The target was a YgjP-like metallopeptidase domain-containing protein from unclassified Oscillospiraceae.

Target sequence: MDYLVKRSRRRTVCLQITEDMDVLVRAPMTLANREIERFVEKNAGWIEAQRELLRLRRAAHPEPDAAGLEELRRRAREYLPARVEYFSKIMGLVPAAVKITAAKTRFGSCSGKNSICFSCRLMQYPDAAVDYVVVHELAHIVHKNHGKDFYRLVASVLPDYRERRALLRK

Starting minibinder sequence: MLEEFKEELKEDFPDYEIDDFDFEYVAVIDPEGKVIPLDPDKIDEWEEYFEKYPNGIFFIVYLPPLF

Predicted structure:
Amino acid sequence: MDYLVKRSRRRTVCLQITEDMDVLVRAPMTLANREIERFVEKNAGWIEAQRELLRLRRAAHPEPDAAGLEELRRRAREYLPARVEYFSKIMGLVPAAVKITAAKTRFGSCSGKNSICFSCRLMQYPDAAVDYVVVHELAHIVHKNHGKDFYRLVASVLPDYRERRALLRK
Amino acid sequence: MLEEFKEELKEDFPDYEIDDFDFEYVAVIDPEGKVIPLDPDKIDEWEEYFEKYPNGIFFIVYLPPLF
Repeated sequence: MDYLVKRSRRRTVCLQITEDMDVLVRAPMTLANREIERFVEKNAGWIEAQRELLRLRRAAHPEPDAAGLEELRRRAREYLPARVEYFSKIMGLVPAAVKITAAKTRFGSCSGKNSICFSCRLMQYPDAAVDYVVVHELAHIVHKNHGKDFYRLVASVLPDYRERRALLRK
Repeated sequence: MLEEFKEELKEDFPDYEIDDFDFEYVAVIDPEGKVIPLDPDKIDEWEEYFEKYPNGIFFIVYLPPLF
């Protein structure tokens, strides 16, 4: 199977599938090409399964046109502030601001000043997944990284957060 | 050593942290070719393996975060 190799100074060999369905291997400078080939071959079944899941996800969430994007913004402005308020009260955490964007690369973010942004594209996903993103960004008010304490907080509010997070990949 | 891997991920995915990734497979292979599998979900435990196998190479399979 075809794959790209990027070499650098590292102790890891990392195999990933990109957003474009390409296989990328990041490898140490000293690892033989045959070892990389064996690693890719060992994981070929998983690679094909993930590429098929990505194709299905793209078919389920087609890129909206300009009118569709405006509808997602309208829905986001109506829905997300209410969910933020709901979980803000439960968690005891108040953001400095809530903003809606059309970002393609991530569903949410939290700045160092606790300004929280959501992509309107989040409205294409089930409510359970939306609530996960809301709780995730609120948790960043107290935990600026994704360590154990961050996920402990998320789990205390949403014990099934792993299942909810998985919906964002579908 | 775990921090070095986190820096590698940050270079490629500057908007994400290690716990945002879904890891499918993690193992260390020592210089003698012995494969020591790790739990992909227990990232906190990886550091002891980085330290125990300072000459080992870590083989990691993951999906980039979509979030």

All structures and binding outcomes reported here were computed, and none was measured.

The first variant combined binder edits p.Asp12Trp, p.Glu17Asp, p.Asp22Pro and p.Tyr53Asn, and predicted affinity fell far below that of the starting design, which remained the parent. Binder Asp12, in the first helix, had formed a salt bridge with target Arg26, and loop residue Asp22 had paired with target Arg165 and Arg169. Binder Glu17 had rested against target His146, and the Tyr53 backbone had hydrogen-bonded to target Arg11. The variant could not be placed reliably. Losing acids that faced arginines was a plausible cause, although no edit was isolated.

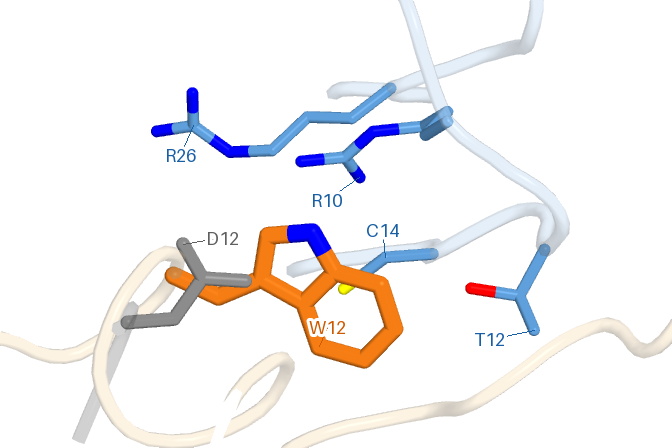
Close-up of p.Asp12Trp near target Arg10, Thr12, Cys14 and Arg26, with the old side chain gray, the new one orange and target residues blue. Here and below, any dashes link polar atoms that lie close in one sampled model; the text goes by what most predictions agree on, which may be fewer bonds.

The p.Leu63Asn variant was predicted to bind more strongly and became the parent. In the binder's C-terminal loop, Leu63 had lain against target Trp46 and Gln50, whereas Asn63 met Trp46 and Arg169. Binder Asp12 also gained a salt bridge to target Arg10, although some hydrogen bonds elsewhere were lost. A small polar side chain may have suited these partly polar surroundings better.

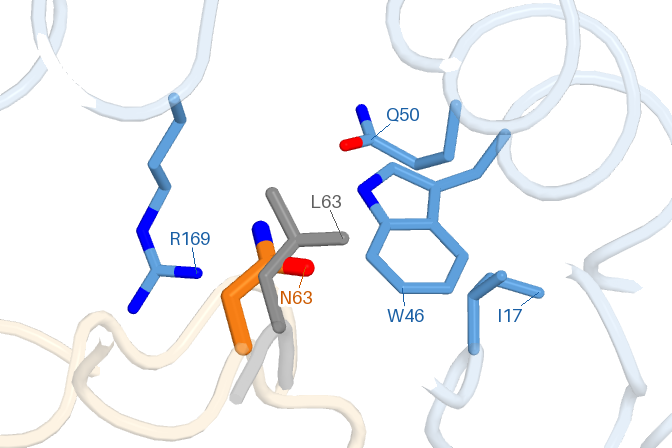
The p.Leu63Asn edit with target Ile17, Trp46, Gln50 and Arg169.

Under p.Glu8Met, p.Ile57Glu, p.Phe58Tyr and p.Tyr62Glu, the modelled interface became much weaker, and no dependable binding mode emerged. In the parent, binder Glu8 had bonded to target Arg10 and Thr12, while Ile57 only grazed the target. Binder Phe58, in the third strand, and Tyr62, just beyond it, had paired through their backbones with the target stretch from Arg11 to Leu15. Adding acids at both ends of this pairing may have disturbed it.

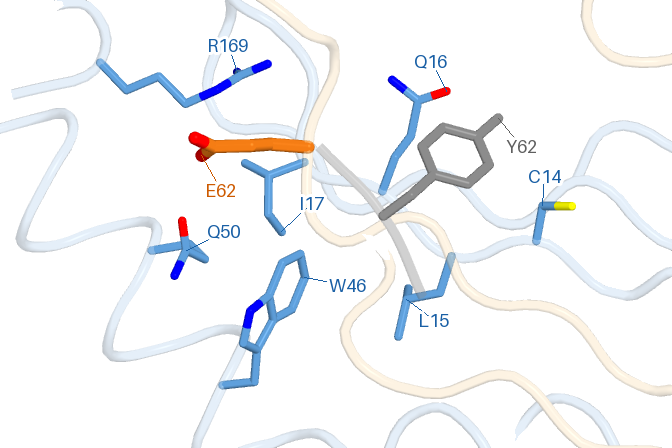
The p.Tyr62Glu edit, with the variant laid onto the parent's pose, near target Cys14, Leu15, Gln16 and Trp46.

When the binder carried p.Asp19Asn, its predicted affinity held steady, and the parent was kept. Both side chains at this loop position touched target Tyr151, and Asn19 added hydrogen bonds involving target His146 and Arg165. Neither these bonds nor the negative charge appeared decisive.

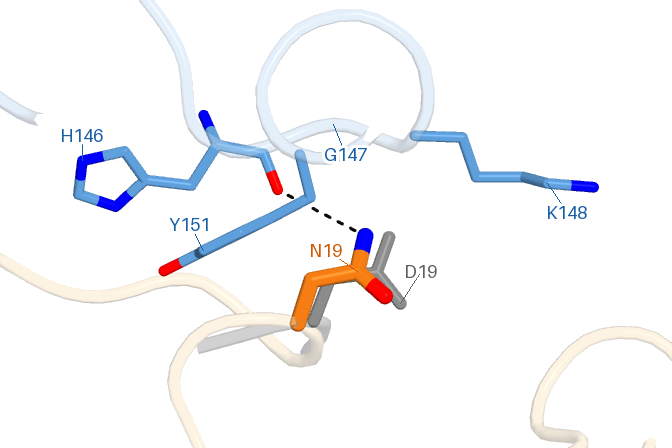
The p.Asp19Asn edit with target His146, Gly147, Lys148 and Tyr151.

For p.Glu8Met alone, the model expected binding to fall. Binder Met8 still reached target Arg10 from the first helix, but could reproduce neither the salt bridge to it nor the hydrogen bond to target Thr12. The site seemed to need the carboxylate as well as a side chain of that length.

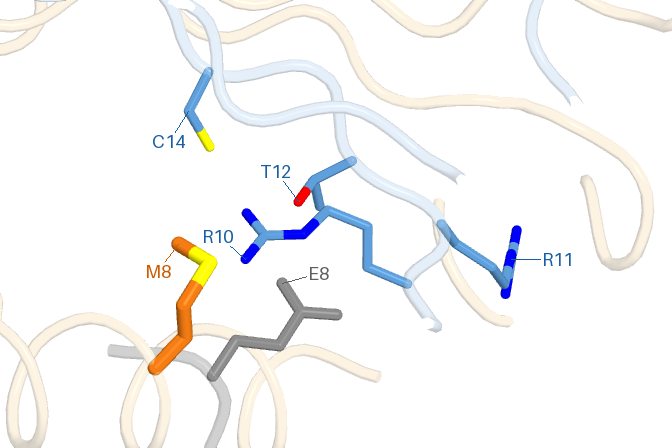
The p.Glu8Met edit with target Arg10, Arg11, Thr12 and Cys14.

Variant p.Asp44Glu gave parity in predicted affinity and was not adopted. Binder Asp44, in the second helix, had formed a salt bridge with target Lys148, which the longer Glu44 only brushed. That ion pair probably contributed little.

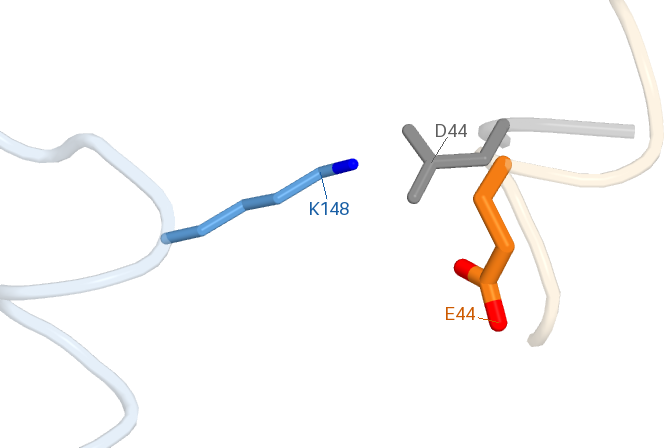
The p.Asp44Glu edit beside target Lys148.

The variant with p.Asp19Tyr, p.Val35Glu, p.Ile60Thr and p.Leu66Ile was expected to bind more strongly, and all four edits passed into the new parent. Binder Tyr19 extended its contact from target Tyr151 to Gly147 and Lys148. In the second strand, Glu35 formed a salt bridge with target Lys42, where valine had made no lasting contact. Binder Ile66 moved from target Arg169 to Thr105, Arg106 and Lys170.

The binder's third strand also shifted register by one residue. Ile57 and Phe59 took over the backbone pairing with target Val13 and Leu15 from positions 58 and 60. Binder Thr60 now faced target Leu15 and Trp46 instead of Thr12 and Cys14, and Phe58 faced target Val13, Leu31 and Phe39. This variant alone could not apportion the gain among its edits.

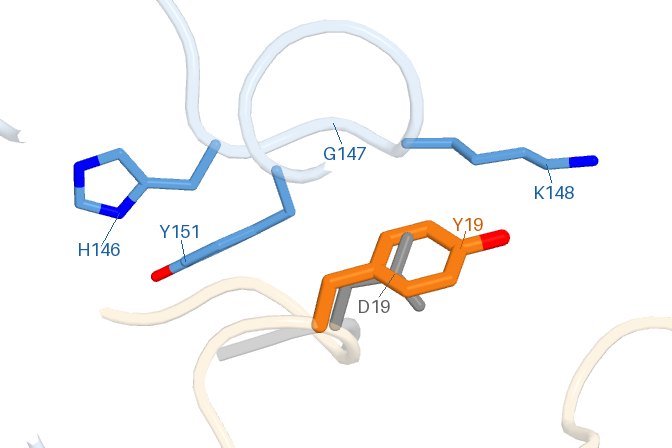
The p.Asp19Tyr edit with target His146, Gly147, Lys148 and Tyr151.

Under p.Pro54Asp, p.Thr60Phe, p.Val61Trp and p.Phe67Trp, the computed interface weakened greatly. Binder Asp54 lost the backbone hydrogen bond that proline had made to target Arg11, and Phe60 took up the earlier strand register. Binder Trp61 spread across target Leu15, Trp46 and their neighbours but gave up its backbone pairing. Trp67 kept the terminal contacts with target Tyr132, Val133 and His136 and added Leu168 and Glu137. The extra bulk evidently did not compensate, perhaps because it displaced the strand.

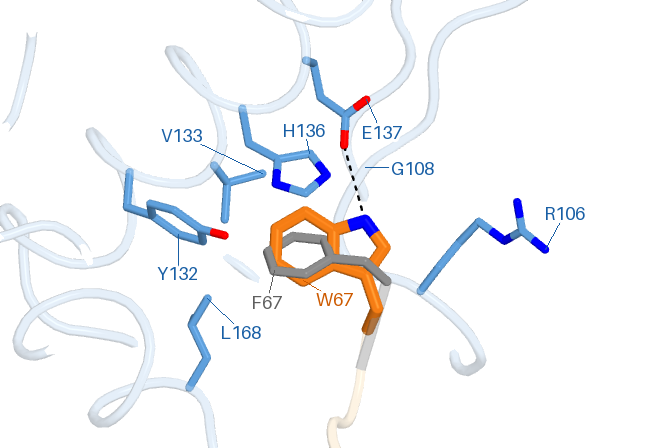
The p.Phe67Trp edit with target Tyr132, Val133, His136, Glu137 and Leu168.

With p.Asn63Tyr in the binder, predicted affinity dropped sharply. Asn63 had come to lie against target Thr18 and Glu19, whereas Tyr63 returned to target Trp46, Gln50 and Arg169. Binder Ile57 also lost its pairing with target Val13. Together with the earlier leucine, this suggested that larger, more hydrophobic residues here favored a poorer arrangement.

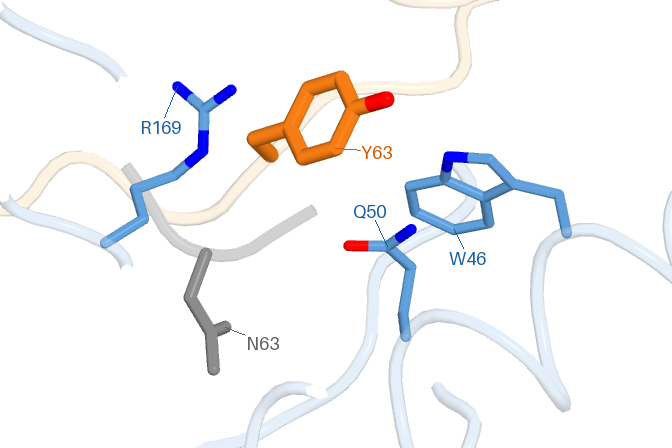
The p.Asn63Tyr edit, with the parent laid onto the new pose, near target Trp46, Gln50 and Arg169.

For p.Phe59Met, the model expected a large fall in binding. Binder Phe59 had covered target Thr12, Val13 and Cys14 while pairing with the backbone of Val13 and Leu15. Met59 touched target Val13 and Phe39 without that pairing, and the strand slipped toward its former register. The rigid ring probably helped hold the strand in place.

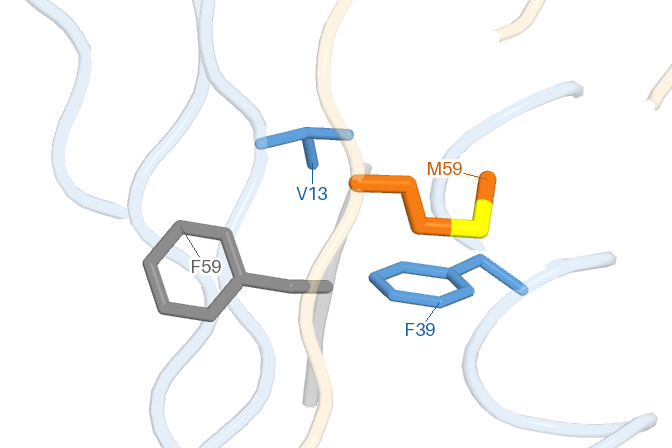
The p.Phe59Met edit, with the parent laid onto the new pose, near target Val13 and Phe39.

Variant p.Tyr25Arg produced a loss of predicted affinity. Binder Tyr25, in the first strand, had leaned on target Phe39 and hydrogen-bonded to Lys42. Arg25 turned to target Asn43 and Trp46 instead. The new contacts apparently did not replace the aromatic one, and a positive charge near target Lys42 may have been unfavorable.

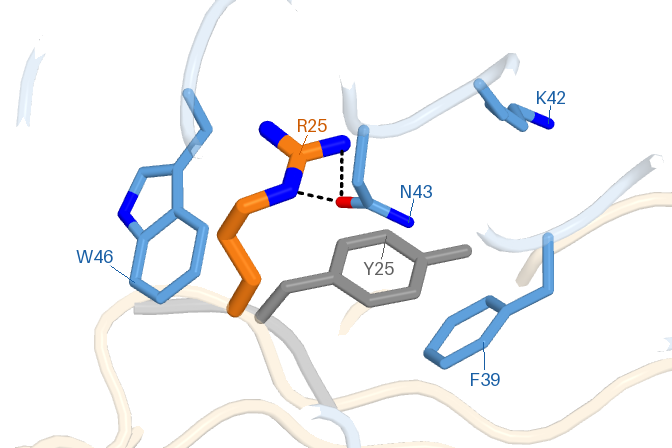
The p.Tyr25Arg edit with target Phe39, Lys42, Asn43 and Trp46.

The p.Ile57Met variant was predicted to bind more weakly than the parent. Binder Met57 reached target Val13, Pro28 and Leu31, but ceded the backbone pairing with Val13 to binder Phe58, as in the earlier register. Isoleucine is beta-branched and favors strands, which may explain why it held the alignment better.

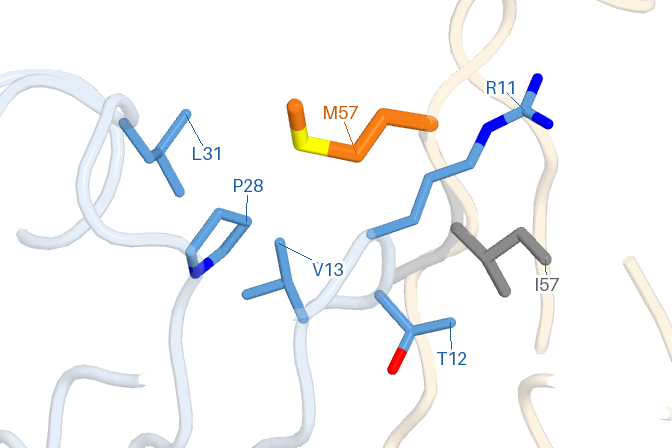
The p.Ile57Met edit with target Arg11, Thr12, Val13, Pro28 and Leu31.

Under p.Asp12Glu, the modelled interface became weaker. Binder Asp12 had bridged both target Arg10 and Arg26. Glu12 kept Arg26 and gained a hydrogen bond to target Gln16, but lost Arg10, and binder Glu4 separated from target Arg11. Since the charge was unchanged, the shorter reach of aspartate seemed to matter.

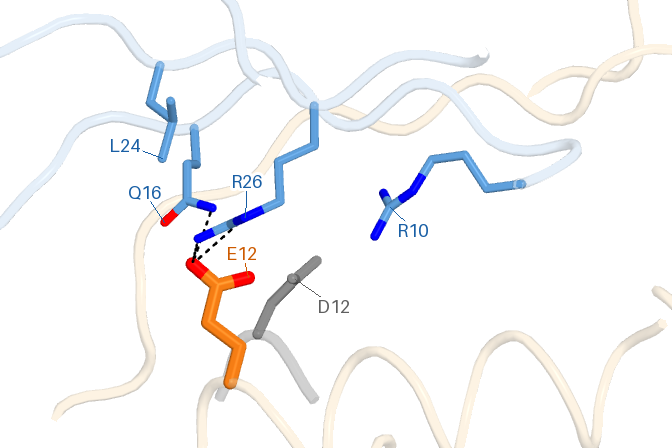
The p.Asp12Glu edit with target Arg10, Gln16, Leu24 and Arg26.

When the binder carried the reversion p.Tyr19Asp, its predicted affinity fell steeply. Asp19 retained the contact with target Tyr151 and the backbone hydrogen bond to target Arg165, but no longer covered Gly147 and Lys148. This isolated Tyr19 as an important part of the parent. Because asparagine had earlier performed like aspartate, the benefit probably came from the broad ring more than from removing a charge.

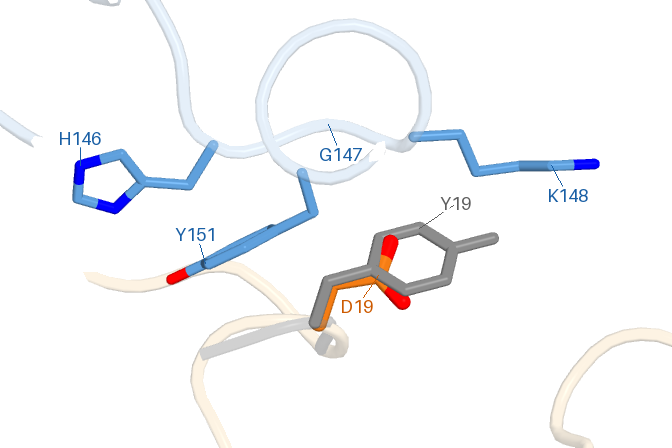
The p.Tyr19Asp edit with target His146, Gly147, Lys148 and Tyr151.

For p.Glu8Arg, p.Asp20Glu, p.Phe58Ile and p.Val61Pro together, the model expected binding to fall markedly, and the binder's position was left uncertain. Binder Arg8 put a positive charge where glutamate had faced target Arg10, and the Asp20 edit lengthened a loop residue bonded to target His146 and Tyr151. Ile58 removed the ring that had met target Phe39. Pro61 lacked the amide hydrogen that valine could offer in pairing with target Leu15 and Ile17. Any of these could have contributed.

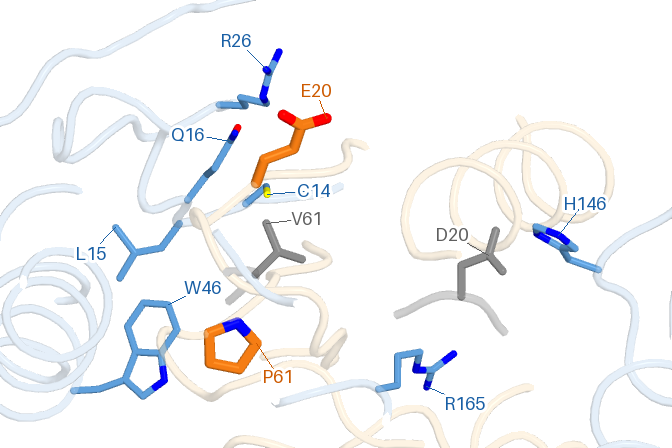
The p.Asp20Glu and p.Val61Pro edits, with the variant laid onto the parent's pose, near target Leu15, Gln16, His146 and Arg165.

The variant combining p.Glu8Met, p.Tyr25Asp, p.Tyr62Arg and p.Ile66Leu showed a large loss of predicted affinity. Binder Met8 kept only a contact with target Thr12, and Asp25 left target Phe39 and Lys42 for a salt bridge with Arg169. Binder Tyr62 had nestled among target Ile17, Gln50, Leu54 and Arg169, whereas Arg62 met only Trp46 and Gln50. Leu66 scarcely reached the target. Several anchors were thus lost at once, and their shares could not be separated.

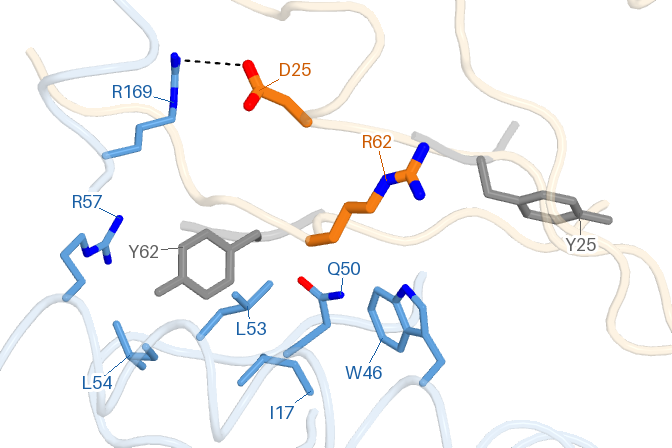
The p.Tyr62Arg and p.Tyr25Asp edits with target Ile17, Trp46, Gln50, Leu54 and Arg169.

The variant with p.Ile57Met, p.Phe58Tyr, p.Thr60Ile and p.Phe67Val was expected to bind more weakly. Binder Tyr58 and Ile60 resumed the original backbone pairing with target Arg11, Val13 and Leu15, while Met57 moved toward target Pro28 and Leu31. The smaller Val67 left target Tyr132, Val133 and His136 for Thr105. Since p.Ile57Met had shifted the strand and lowered predicted binding by itself, the effect of the other edits remained unclear.

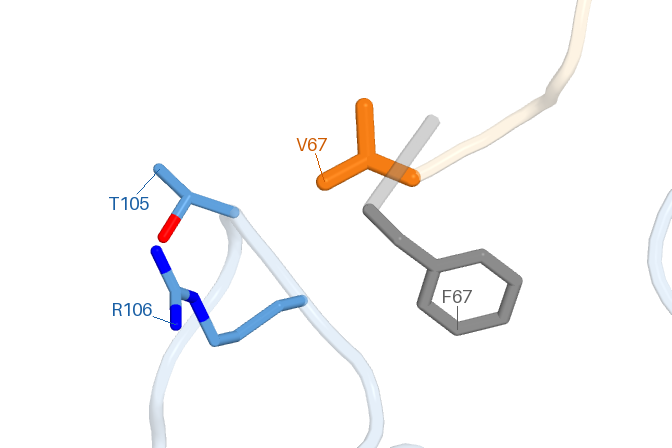
The p.Phe67Val edit, with the parent laid onto the new pose, near target Thr105 and Arg106.

Under p.Phe58Asp, the computed interface became far weaker, and no trustworthy placement was found. Binder Phe58 had sat on the hydrophobic patch formed by target Val13, Leu31 and Phe39. A short, charged side chain would cover little of that patch and would be costly to bury there.

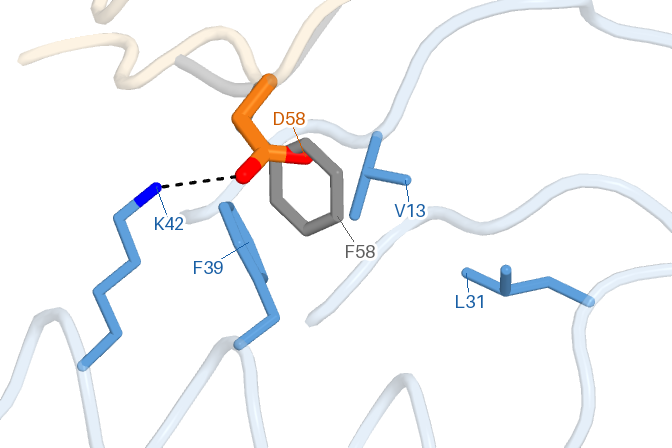
The p.Phe58Asp edit with target Val13, Leu31, Phe39 and Lys42.

When the binder carried p.Glu35Val, p.Asp41Glu, p.Phe58Tyr and p.Phe67Ile, its predicted affinity fell substantially. Binder Val35 lost the salt bridge to target Lys42, while position 41 stayed only marginally in touch with target Arg162. Tyr58 left the hydrophobic patch and paired with the backbone of target Val13. Ile67 exchanged the aromatic side-chain contacts for target Phe107 and a backbone hydrogen bond to Tyr132. No single edit could be held responsible.

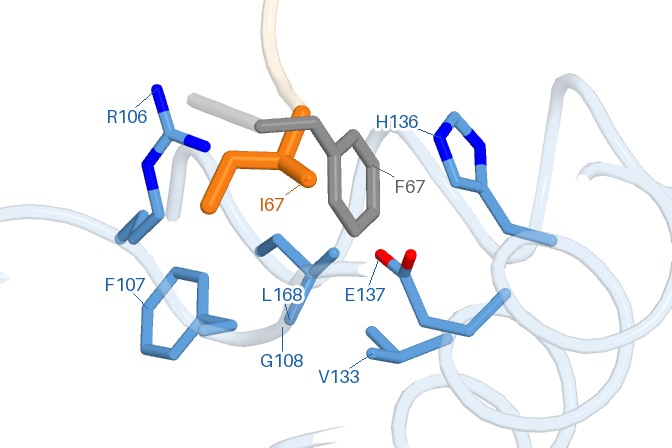
The p.Phe67Ile edit with target Phe107, Val133, His136 and Leu168.

The best design overall carried p.Asp19Tyr, p.Val35Glu, p.Ile60Thr, p.Leu63Asn and p.Leu66Ile. It was predicted to bind far better than the starting design, with a confidently modelled interface.

Final sequence: MLEEFKEELKEDFPDYEIYDFDFEYVAVIDPEGKEIPLDPDKIDEWEEYFEKYPNGIFFTVYNPPIF

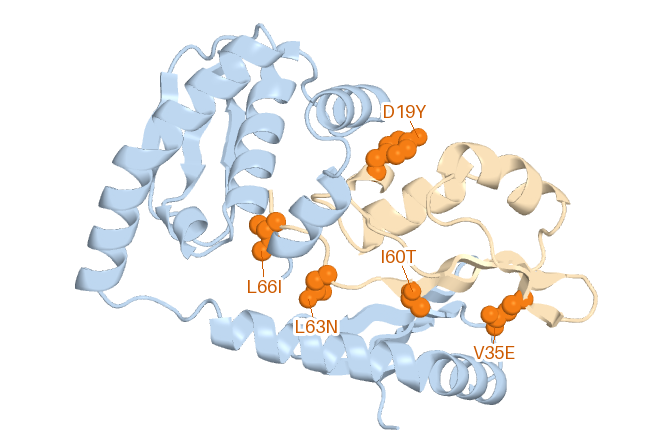
The final complex, with the target pale blue, the binder pale orange and side chains that differ from the start shown as orange spheres.

The predictions favored a binder strand paired with target residues 13 to 17 through Ile57, Phe59 and Val61, with a beta-branched side chain at 57 and an aromatic one at 59. They also favored phenylalanine at binder position 58 over target Val13, Leu31 and Phe39, and small, polar asparagine at 63. Away from the strand, binder tyrosines were preferred at 19, against target Gly147, Lys148 and Tyr151, and at 25, against target Phe39 and Lys42. The basic target surface around Arg10 and Arg26 was best met by binder Glu8 and the shorter Asp12. Binder Asp20, Asp22, Glu35, Thr60, Tyr62, Ile66 and Phe67 also made contacts, but the edits leading to or from them were not tested singly. The predictions disfavored charge on the hydrophobic patch, loss of the key rings or helix acids, bulk at binder position 63, and edits that returned the strand to its original register.